Engineer: The target is the transcriptional regulator MraZ from the PVC group: MNTLESKTEELFVGSYHHSLDPKRRLIIPSTWRSLLGDSLRLFVFPHPDKQCLFLYTLQEMNRRLAQLRSADAVDENDHQAIRALTASADALAVDAQGRVRIKDELLAHAAVQNKVVLVGTLTRIELWSEEKFDLALPTDSPLAENTFFGSY

The starting design is a 91-residue minibinder: GKKKKKKDDDDEAAFWELAEEFFDILESNEDPDEGFDEFDAKFNKLKKSGELSALVVMQFMVFMSLIDMLLREFGMSVAELRAMARAERAQ

Backbone model:
């Protein structure tokens, strides 16, 4: 019981710098793998306004699906934005060595050539190219307010 | 409301139409990995066409992930999984 509750309280935190391997696969930090649950799956979405990607666990995907089902009205701009995000979204299987392969279209959205930064933002992982992450860090990393209170 | 229920019924029909096509493709391929790749190519085109609602796309991504897990980690056959999905649909 405490282990399961502790696991839900162990959110994605920290930042990890990696490079894509020669087969263009990316390692998921070992400290985060237990948070993925038994499915070993991540769901990736392009950020609508920034050159980064969001990765959600199966649990978080289900939570957001429940929110979508309960929404009675979504204005036309939000509906169009949600459709655009889902059109490019993908499911990632985490292999036995903890690696994922992300489609080139999504990597291009994030301007990733080789070096990436994975950032824990509590309920999700953000994926940035190292170059874009360095540019975004000081004031444009809206970790708590935008991602926690009214976004994904 | 009735508007929400009709939209939910349309989404449910789209979901199960995808599921039948998915299992048709999986059953047509001796290697499940080839079946997933074939379906994924069609699914990506459908996602970009705008024919599917965002809810259906996200629900089906989760569904595919669960089927993959059951095939890979629990050793279930495609036929068993198709039968289970059809039974759940009938509820």

Where do they meet?

Analyst: The binder's third helix lies across a largely hydrophobic target patch that includes Phe43, Phe45, Met61, Leu65 and Thr86. Its second helix reaches the target's Lys103 and Glu105, and its first touches target Arg69. All structures and binding effects here are computed, and confirming them would take experiments.

Engineer: Binder Val57 rests on target Thr86, binder Met58 on target Phe45, Met61, Leu65 and Thr86, and binder Ser65 on target Arg41 and Phe43. Could p.Val57Ile, p.Met58Ile and p.Ser65Asp together weaken the interaction?

Analyst: Yes, they are predicted to weaken it, so the starting design remains the template, our best so far. The candidate has no reliable pose, and no single substitution can be blamed.

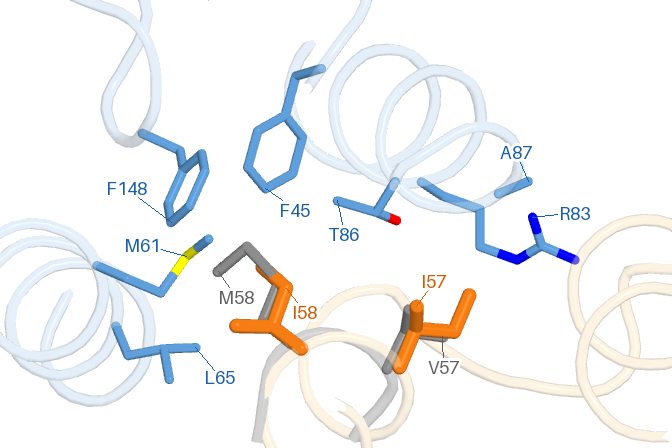
The p.Met58Ile and p.Val57Ile substitutions, old side chains gray and new ones orange, with target residues including Phe45, Leu65 and Thr86 in blue. Throughout, dashed lines are the polar contacts of just the one model drawn; the discussion ignores those that don't recur across predictions.

Engineer: Binder Lys47 touches target Ala87 and hydrogen-bonds to the Ala89 backbone, while binder Leu55 meets target Leu68 and Arg69. What is the impact of p.Lys47Arg, p.Leu55Asp and p.Ser65Ala?

Analyst: Predicted binding strength drops sharply. The new contacts are uncertain, but putting a carboxylate into leucine's hydrophobic contact could be costly.

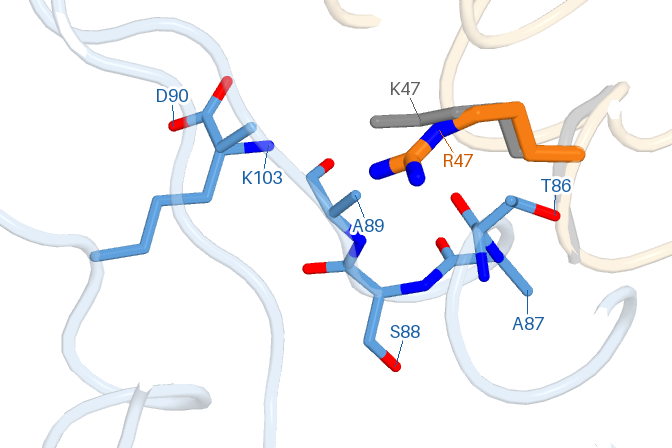
The p.Lys47Arg substitution, overlaid on the template's pose near target Ala87, Ala89 and Asp90.

Engineer: Binder Gln59 lies against target Leu65, and binder Glu73 grazes target Asp38. Is combining p.Gln59Gly, p.Ser65Lys and p.Glu73Val beneficial, detrimental or neutral?

Analyst: Strongly detrimental in the prediction, with no dependable placement. Lysine may repel target Arg41, and glycine would give up the packing at binder position 59.

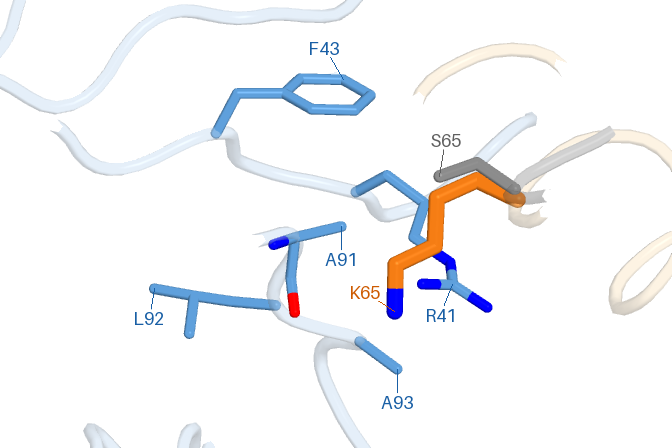
The p.Ser65Lys substitution, overlaid on the template's pose near target Arg41 and Phe43.

Engineer: Binder Lys7 has no lasting contact, and binder Leu66 just brushes target Leu58. Is the effect of p.Lys7Arg, p.Leu55Met and p.Leu66Arg on affinity positive, negative or null?

Analyst: Positive, as computed, and this becomes the template. Binder Arg7 forms a salt bridge with target Glu76, and binder Met55 reaches target Leu65 as well as Leu68 and Arg69. Binder Arg66 finds no steady partner, and binder Ser65 loses target Phe43. The charge pair or methionine's flexible reach may explain the gain.

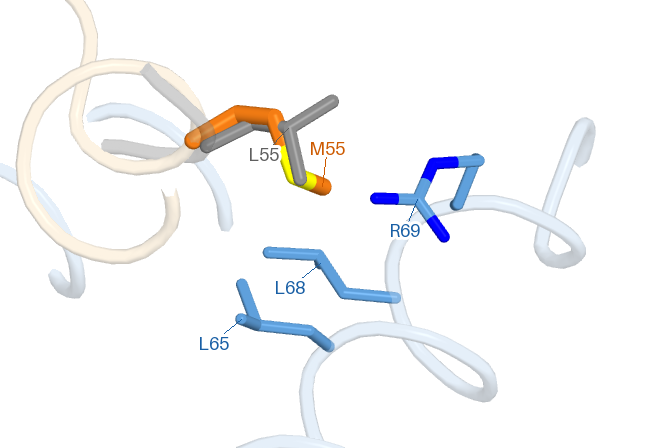
The p.Leu55Met substitution beside target Leu65, Leu68 and Arg69.

Engineer: Binder Met58 now sits against target Met61, Leu65 and Thr86. Any binding penalty from p.Met58Tyr alone?

Analyst: Yes, a large predicted penalty, with no trustworthy pose. A rigid ring with a polar tip probably fits this hydrophobic pocket poorly.

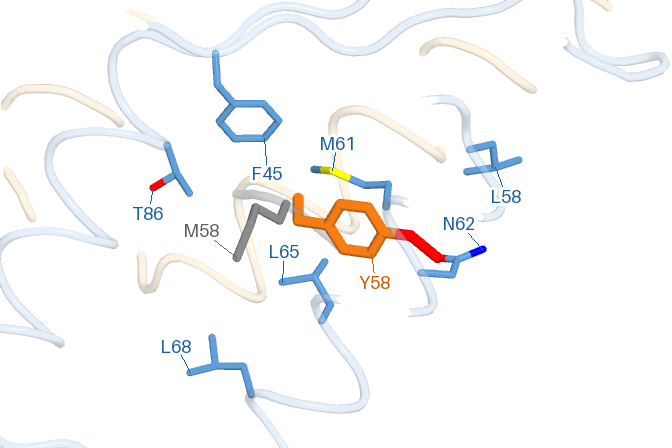
The p.Met58Tyr substitution among target Phe45, Met61, Leu65 and Thr86.

Engineer: Binder Arg7 pairs with target Glu76, and binder Met61 covers target Phe43, Ala89 and Asp90. Do p.Arg7Leu and p.Met61Tyr give a tighter or looser binder than the template?

Analyst: Much looser, by prediction. The pose is unresolved, but leucine cannot keep the salt bridge, and tyrosine may crowd the target surface.

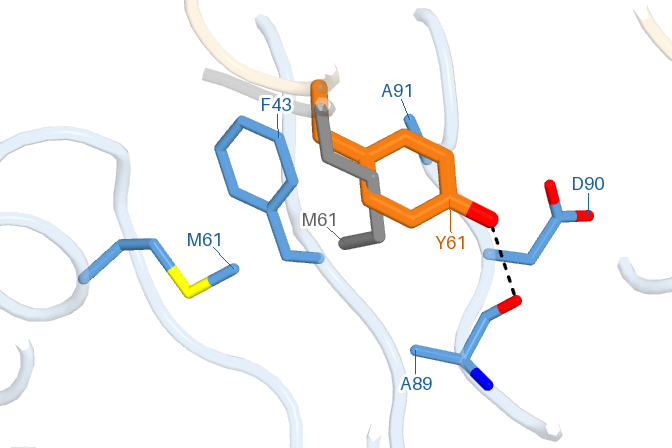
The p.Met61Tyr substitution near target Phe43, Ala89 and Asp90.

Engineer: Binder Lys4 hydrogen-bonds to the target's Arg69 backbone and touches its Asp72. Binder Ala54 nestles against target Ile82, Arg83 and Thr86. Could p.Lys4Glu and p.Ala54Thr, with p.Met61Tyr, weaken binding?

Analyst: Yes, severe weakening is expected, and no clear pose emerges. Tyrosine at binder position 61 is again suspect, though it is not tested alone.

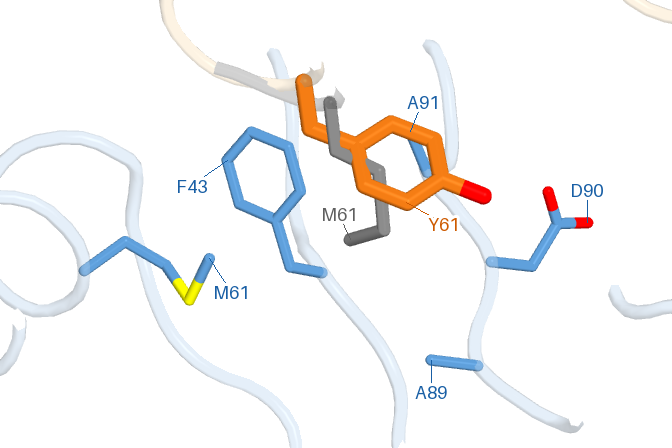
The p.Met61Tyr substitution in this candidate, with target Phe43, Asp90 and Ala91.

Engineer: How do p.Lys4Phe and p.Met58Asn affect binding, replacing the lysine by target Asp72 and the methionine by target Leu65?

Analyst: Computed binding strength falls steeply, leaving the contacts uncertain. Asparagine is plausibly too short and polar for the pocket, although losing the lysine may contribute.

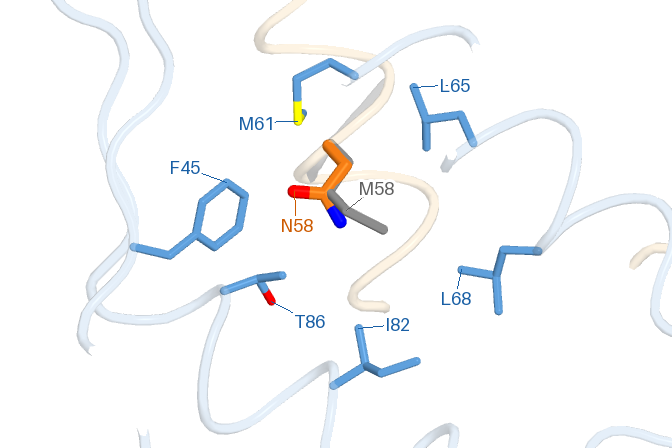
The p.Met58Asn substitution, overlaid on the template's pose near target Phe45, Met61 and Leu65.

Engineer: Binder Ser53, in a loop, skims target Arg83. Which label suits p.Ser53Thr: beneficial, detrimental or neutral?

Analyst: About neutral in the prediction, so the template stays. Threonine also only skims that arginine, suggesting its extra methyl adds little. Elsewhere, binder Arg7 picks up target His79.

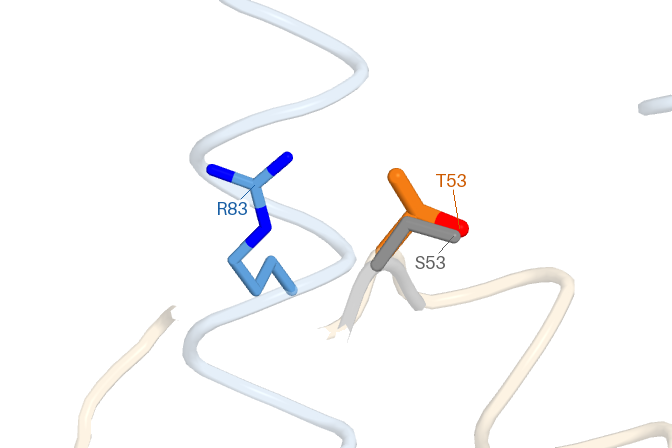
The p.Ser53Thr substitution beside target Arg83.

Engineer: Binder Lys4 and Lys47 both hydrogen-bond to the target backbone, and binder Met69 touches target Ser39. Is the effect of p.Lys4Leu, p.Lys47Tyr and p.Met69Glu positive, negative or null?

Analyst: Strongly negative for predicted affinity, with no settled pose. Those hydrogen bonds may be lost, and glutamate could sit uncomfortably near target Asp38.

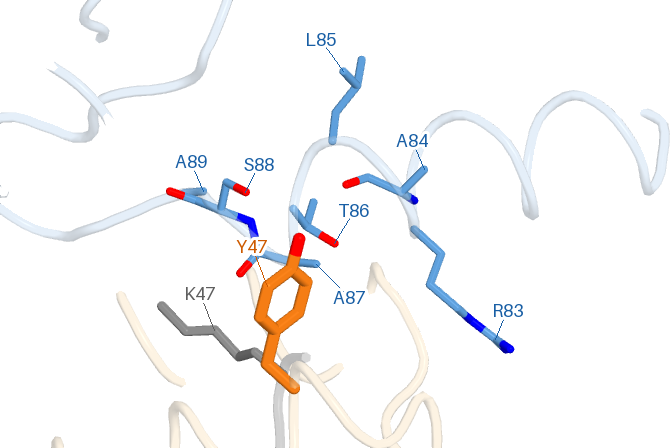
The p.Lys47Tyr substitution, overlaid on the template's pose near target Ala87, Ser88 and Ala89.

Engineer: Binder Ser65 leans on target Arg41, while binder Glu73 has no regular partner. Any penalty from p.Ser65Gly with p.Glu73Lys?

Analyst: None; it's a predicted bonus, and both enter the template. Binder Lys73 makes a salt bridge with target Asp38, while binder Gly65 hardly reaches target Arg41. Binder Arg7 hydrogen-bonds to target His79, binder Val62 trades target Phe43 for Leu65, and binder Met58 loses target Met61. Charge reversal beside the aspartate is a plausible cause, but glycine may share the credit.

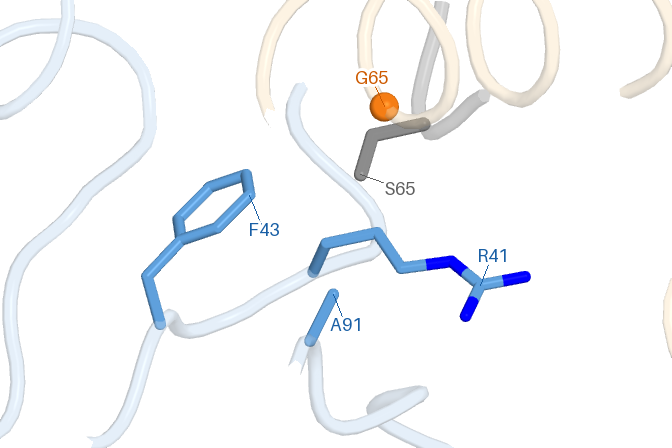
The p.Ser65Gly substitution near target Arg41, Phe43 and Ala91.

Engineer: Binder Asn44 hydrogen-bonds to target Lys103, and binder Lys73 and Phe74 contact target Asp38. Is a candidate with p.Asn44Glu, p.Lys73Asn and p.Phe74Pro tighter or looser?

Analyst: Looser, as modelled. Binder Glu44 forms a salt bridge with target Lys103 but approaches the target's like-charged Asp90. Binder positions 73 and 74 let go, and binder Arg72 loses target Leu40, perhaps because proline disturbs the helix end.

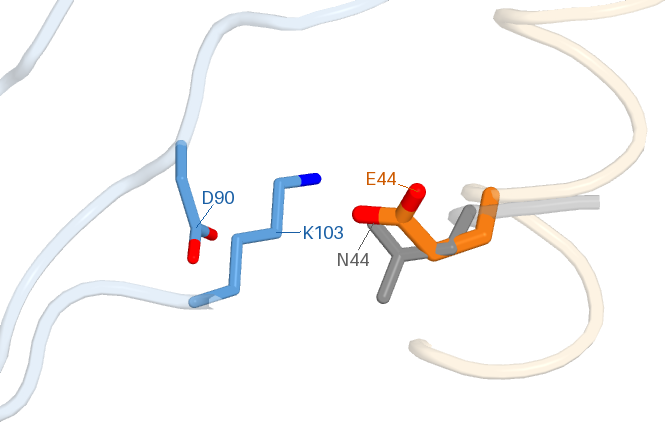
The p.Asn44Glu substitution near target Asp90 and Lys103.

Engineer: Binder Asn29 is in a loop without steady target contact. Binder Met58 touches target Leu65 and Thr86, and binder Val62 touches target Leu58, Met61 and Leu65. Could p.Asn29His, p.Met58Leu and p.Val62Glu weaken the interaction?

Analyst: Unlikely; they are expected to strengthen it, and all carry forward. Binder Leu58 adds target Phe45 and Phe148, binder Glu62 keeps valine's contacts and hydrogen-bonds to target Asn62, and binder His29 stays unengaged. Better pocket filling and the hydrogen bond may both help, even though binder Lys73 loses its salt bridge.

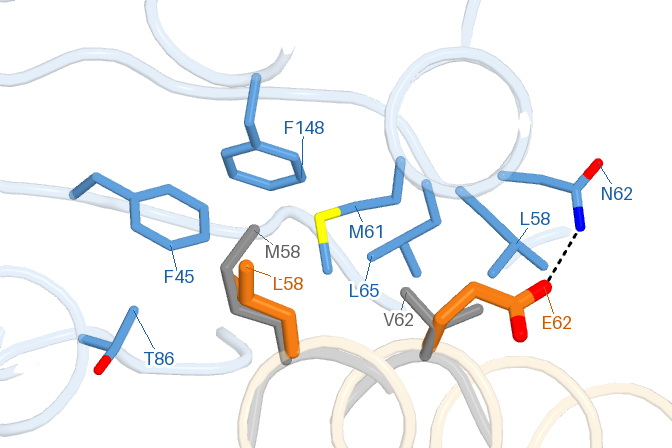
The p.Met58Leu and p.Val62Glu substitutions with target Phe45, Asn62, Leu65 and Phe148.

Engineer: Binder Asn44 now only grazes target Lys103. What does p.Asn44Asp do to binding strength?

Analyst: Predicted strength increases, making this the template. Binder Asp44 forms a salt bridge with target Lys103, and binder Lys47 settles against target Ala87. The attraction apparently outweighs repulsion from nearby target Glu105.

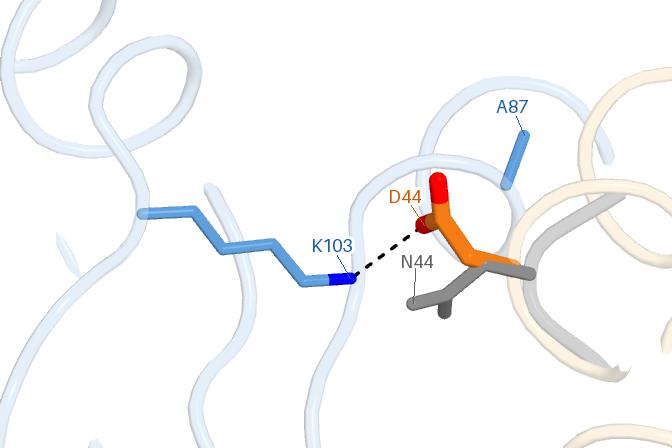
The p.Asn44Asp substitution near target Ala87 and Lys103.

Engineer: Binder Asp44 holds that bridge, and binder Lys73 still touches target Asp38. Would you label p.Asp44Asn with p.Lys73Glu beneficial, detrimental or neutral?

Analyst: Highly detrimental, by prediction. Binder Asn44 keeps only a hydrogen bond to target Lys103, binder Glu73 shifts to target Leu40, and binder Met61 loses target Phe45. The missing bridge and repulsion from target Asp38 probably add up.

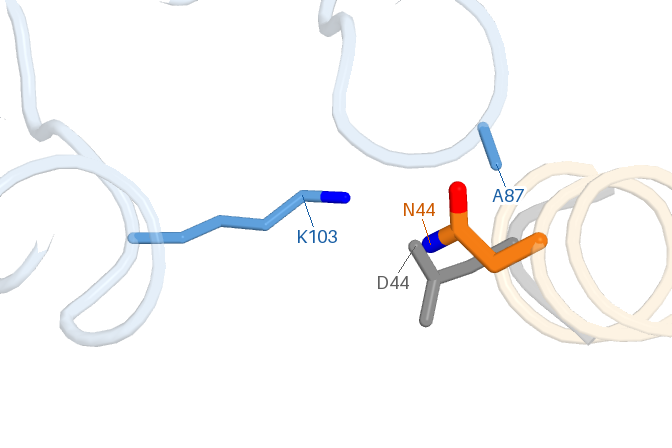
The p.Asp44Asn substitution near target Ala87 and Lys103.

Engineer: Binder Phe36, in the second helix, scarcely contacts target Arg41. Is p.Phe36Asp positive, negative or null for affinity?

Analyst: Negative, as computed, despite salt bridges from binder Asp36 to target Arg41 and binder Lys73 to target Asp38. Binder Asp68 and Met69 lose packing against target Arg41 and Ser39, respectively. The phenylalanine may help position that part of the binder.

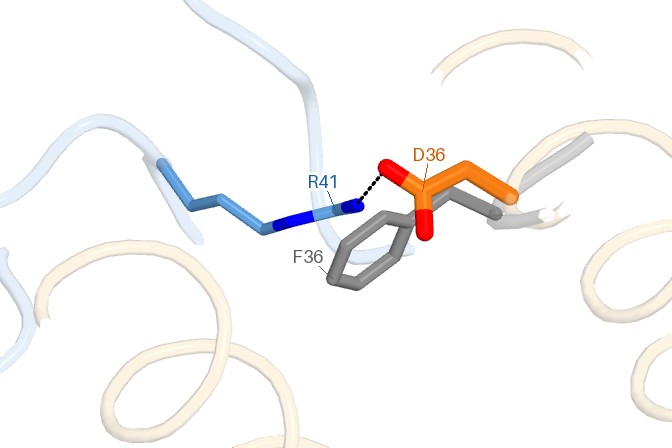
The p.Phe36Asp substitution beside target Arg41.

Engineer: Binder Lys4, Asp44 and Glu62 engage target Asp72, Lys103 and Asn62, respectively. Any penalty from p.Lys4Arg, p.Asp44Trp and p.Glu62Ile?

Analyst: Essentially none predicted, and no bonus either, so the template stands. Binder Arg4 hydrogen-bonds to the target's Asp72 backbone, and binder Trp44 spreads over target Ser88, Asp90, Lys103 and Glu105. Binder Ile62 keeps glutamate's packing without its hydrogen bond. The new contacts may offset the lost polar ones.

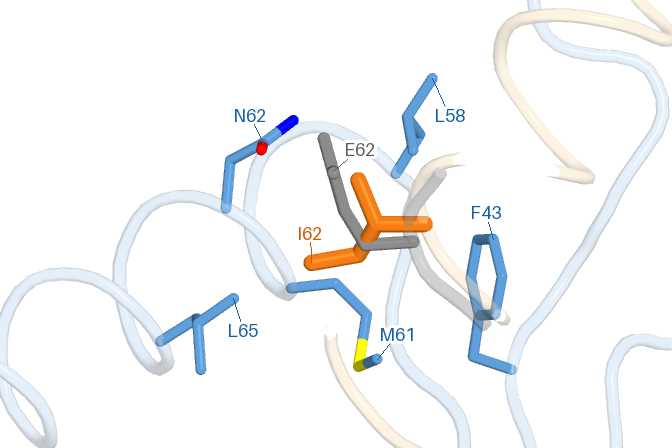
The p.Glu62Ile substitution among target Leu58, Met61, Asn62 and Leu65.

Engineer: Binder Met55 rests on target Leu68 and Arg69. Is the p.Met55Tyr candidate tighter or looser than the template?

Analyst: It is predicted to be looser. Tyrosine retains both partners and adds a hydrogen bond to target Arg69, so the contacts don't explain the loss.

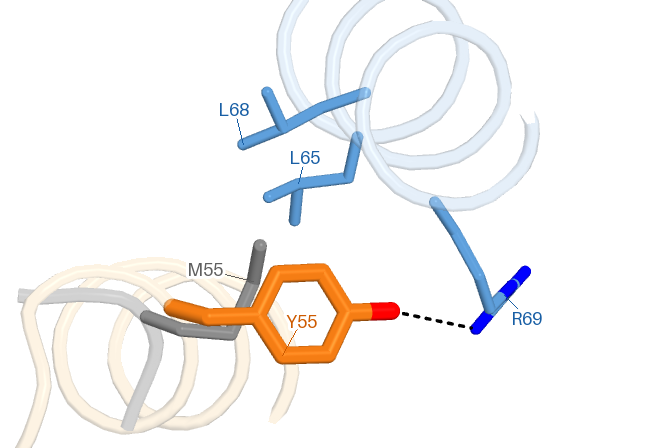
The p.Met55Tyr substitution beside target Leu65, Leu68 and Arg69.

Engineer: Which design is best overall?

Analyst: The template established by p.Asn44Asp: GKKKKKRDDDDEAAFWELAEEFFDILESHEDPDEGFDEFDAKFDKLKKSGELSAMVVLQFMEFMGRIDMLLRKFGMSVAELRAMARAERAQ

It also carries p.Lys7Arg, p.Asn29His, p.Leu55Met, p.Met58Leu, p.Val62Glu, p.Ser65Gly, p.Leu66Arg and p.Glu73Lys. It is predicted to bind far better than the starting design, with a confidently modelled interface.

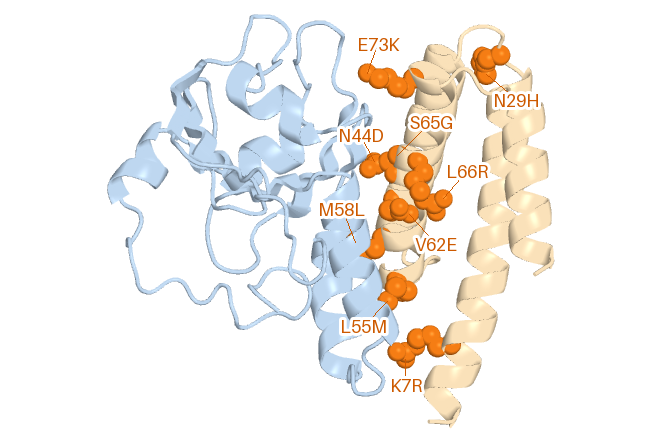
The whole final complex, target pale blue and binder pale orange, with side chains that differ from the start as orange spheres.

Engineer: What does this target want from a binder?

Analyst: The predictions favor a third helix with nonaromatic hydrophobic side chains at its center. Binder Leu58 fits against target Phe45, Met61, Leu65, Thr86 and Phe148, binder Met55 against target Leu68 and Arg69, and binder Met61 against target Phe43 and Phe45. Binder Ala54 and Val57 cover target Ile82 and Thr86. Binder position 62 packs along target Leu65, with glutamate also bonding to target Asn62, though isoleucine appears tolerated in combination.

Around that core, they favor complementary charges. The clearest case is binder Asp44 with target Lys103, alongside binder Lys48 with target Glu105 and binder Asp68 with target Arg41. Binder Arg7 near target Glu76 and His79, and binder Lys73 near target Asp38, have support only from combined substitutions.

They disfavor tyrosine at binder positions 55 and 58, and aspartate at 36. With less certainty, they also argue against Asp55, Asn58, Tyr61, a charged residue at 65 and Pro74 in the binder. An added salt bridge or hydrogen bond does not by itself ensure a predicted gain.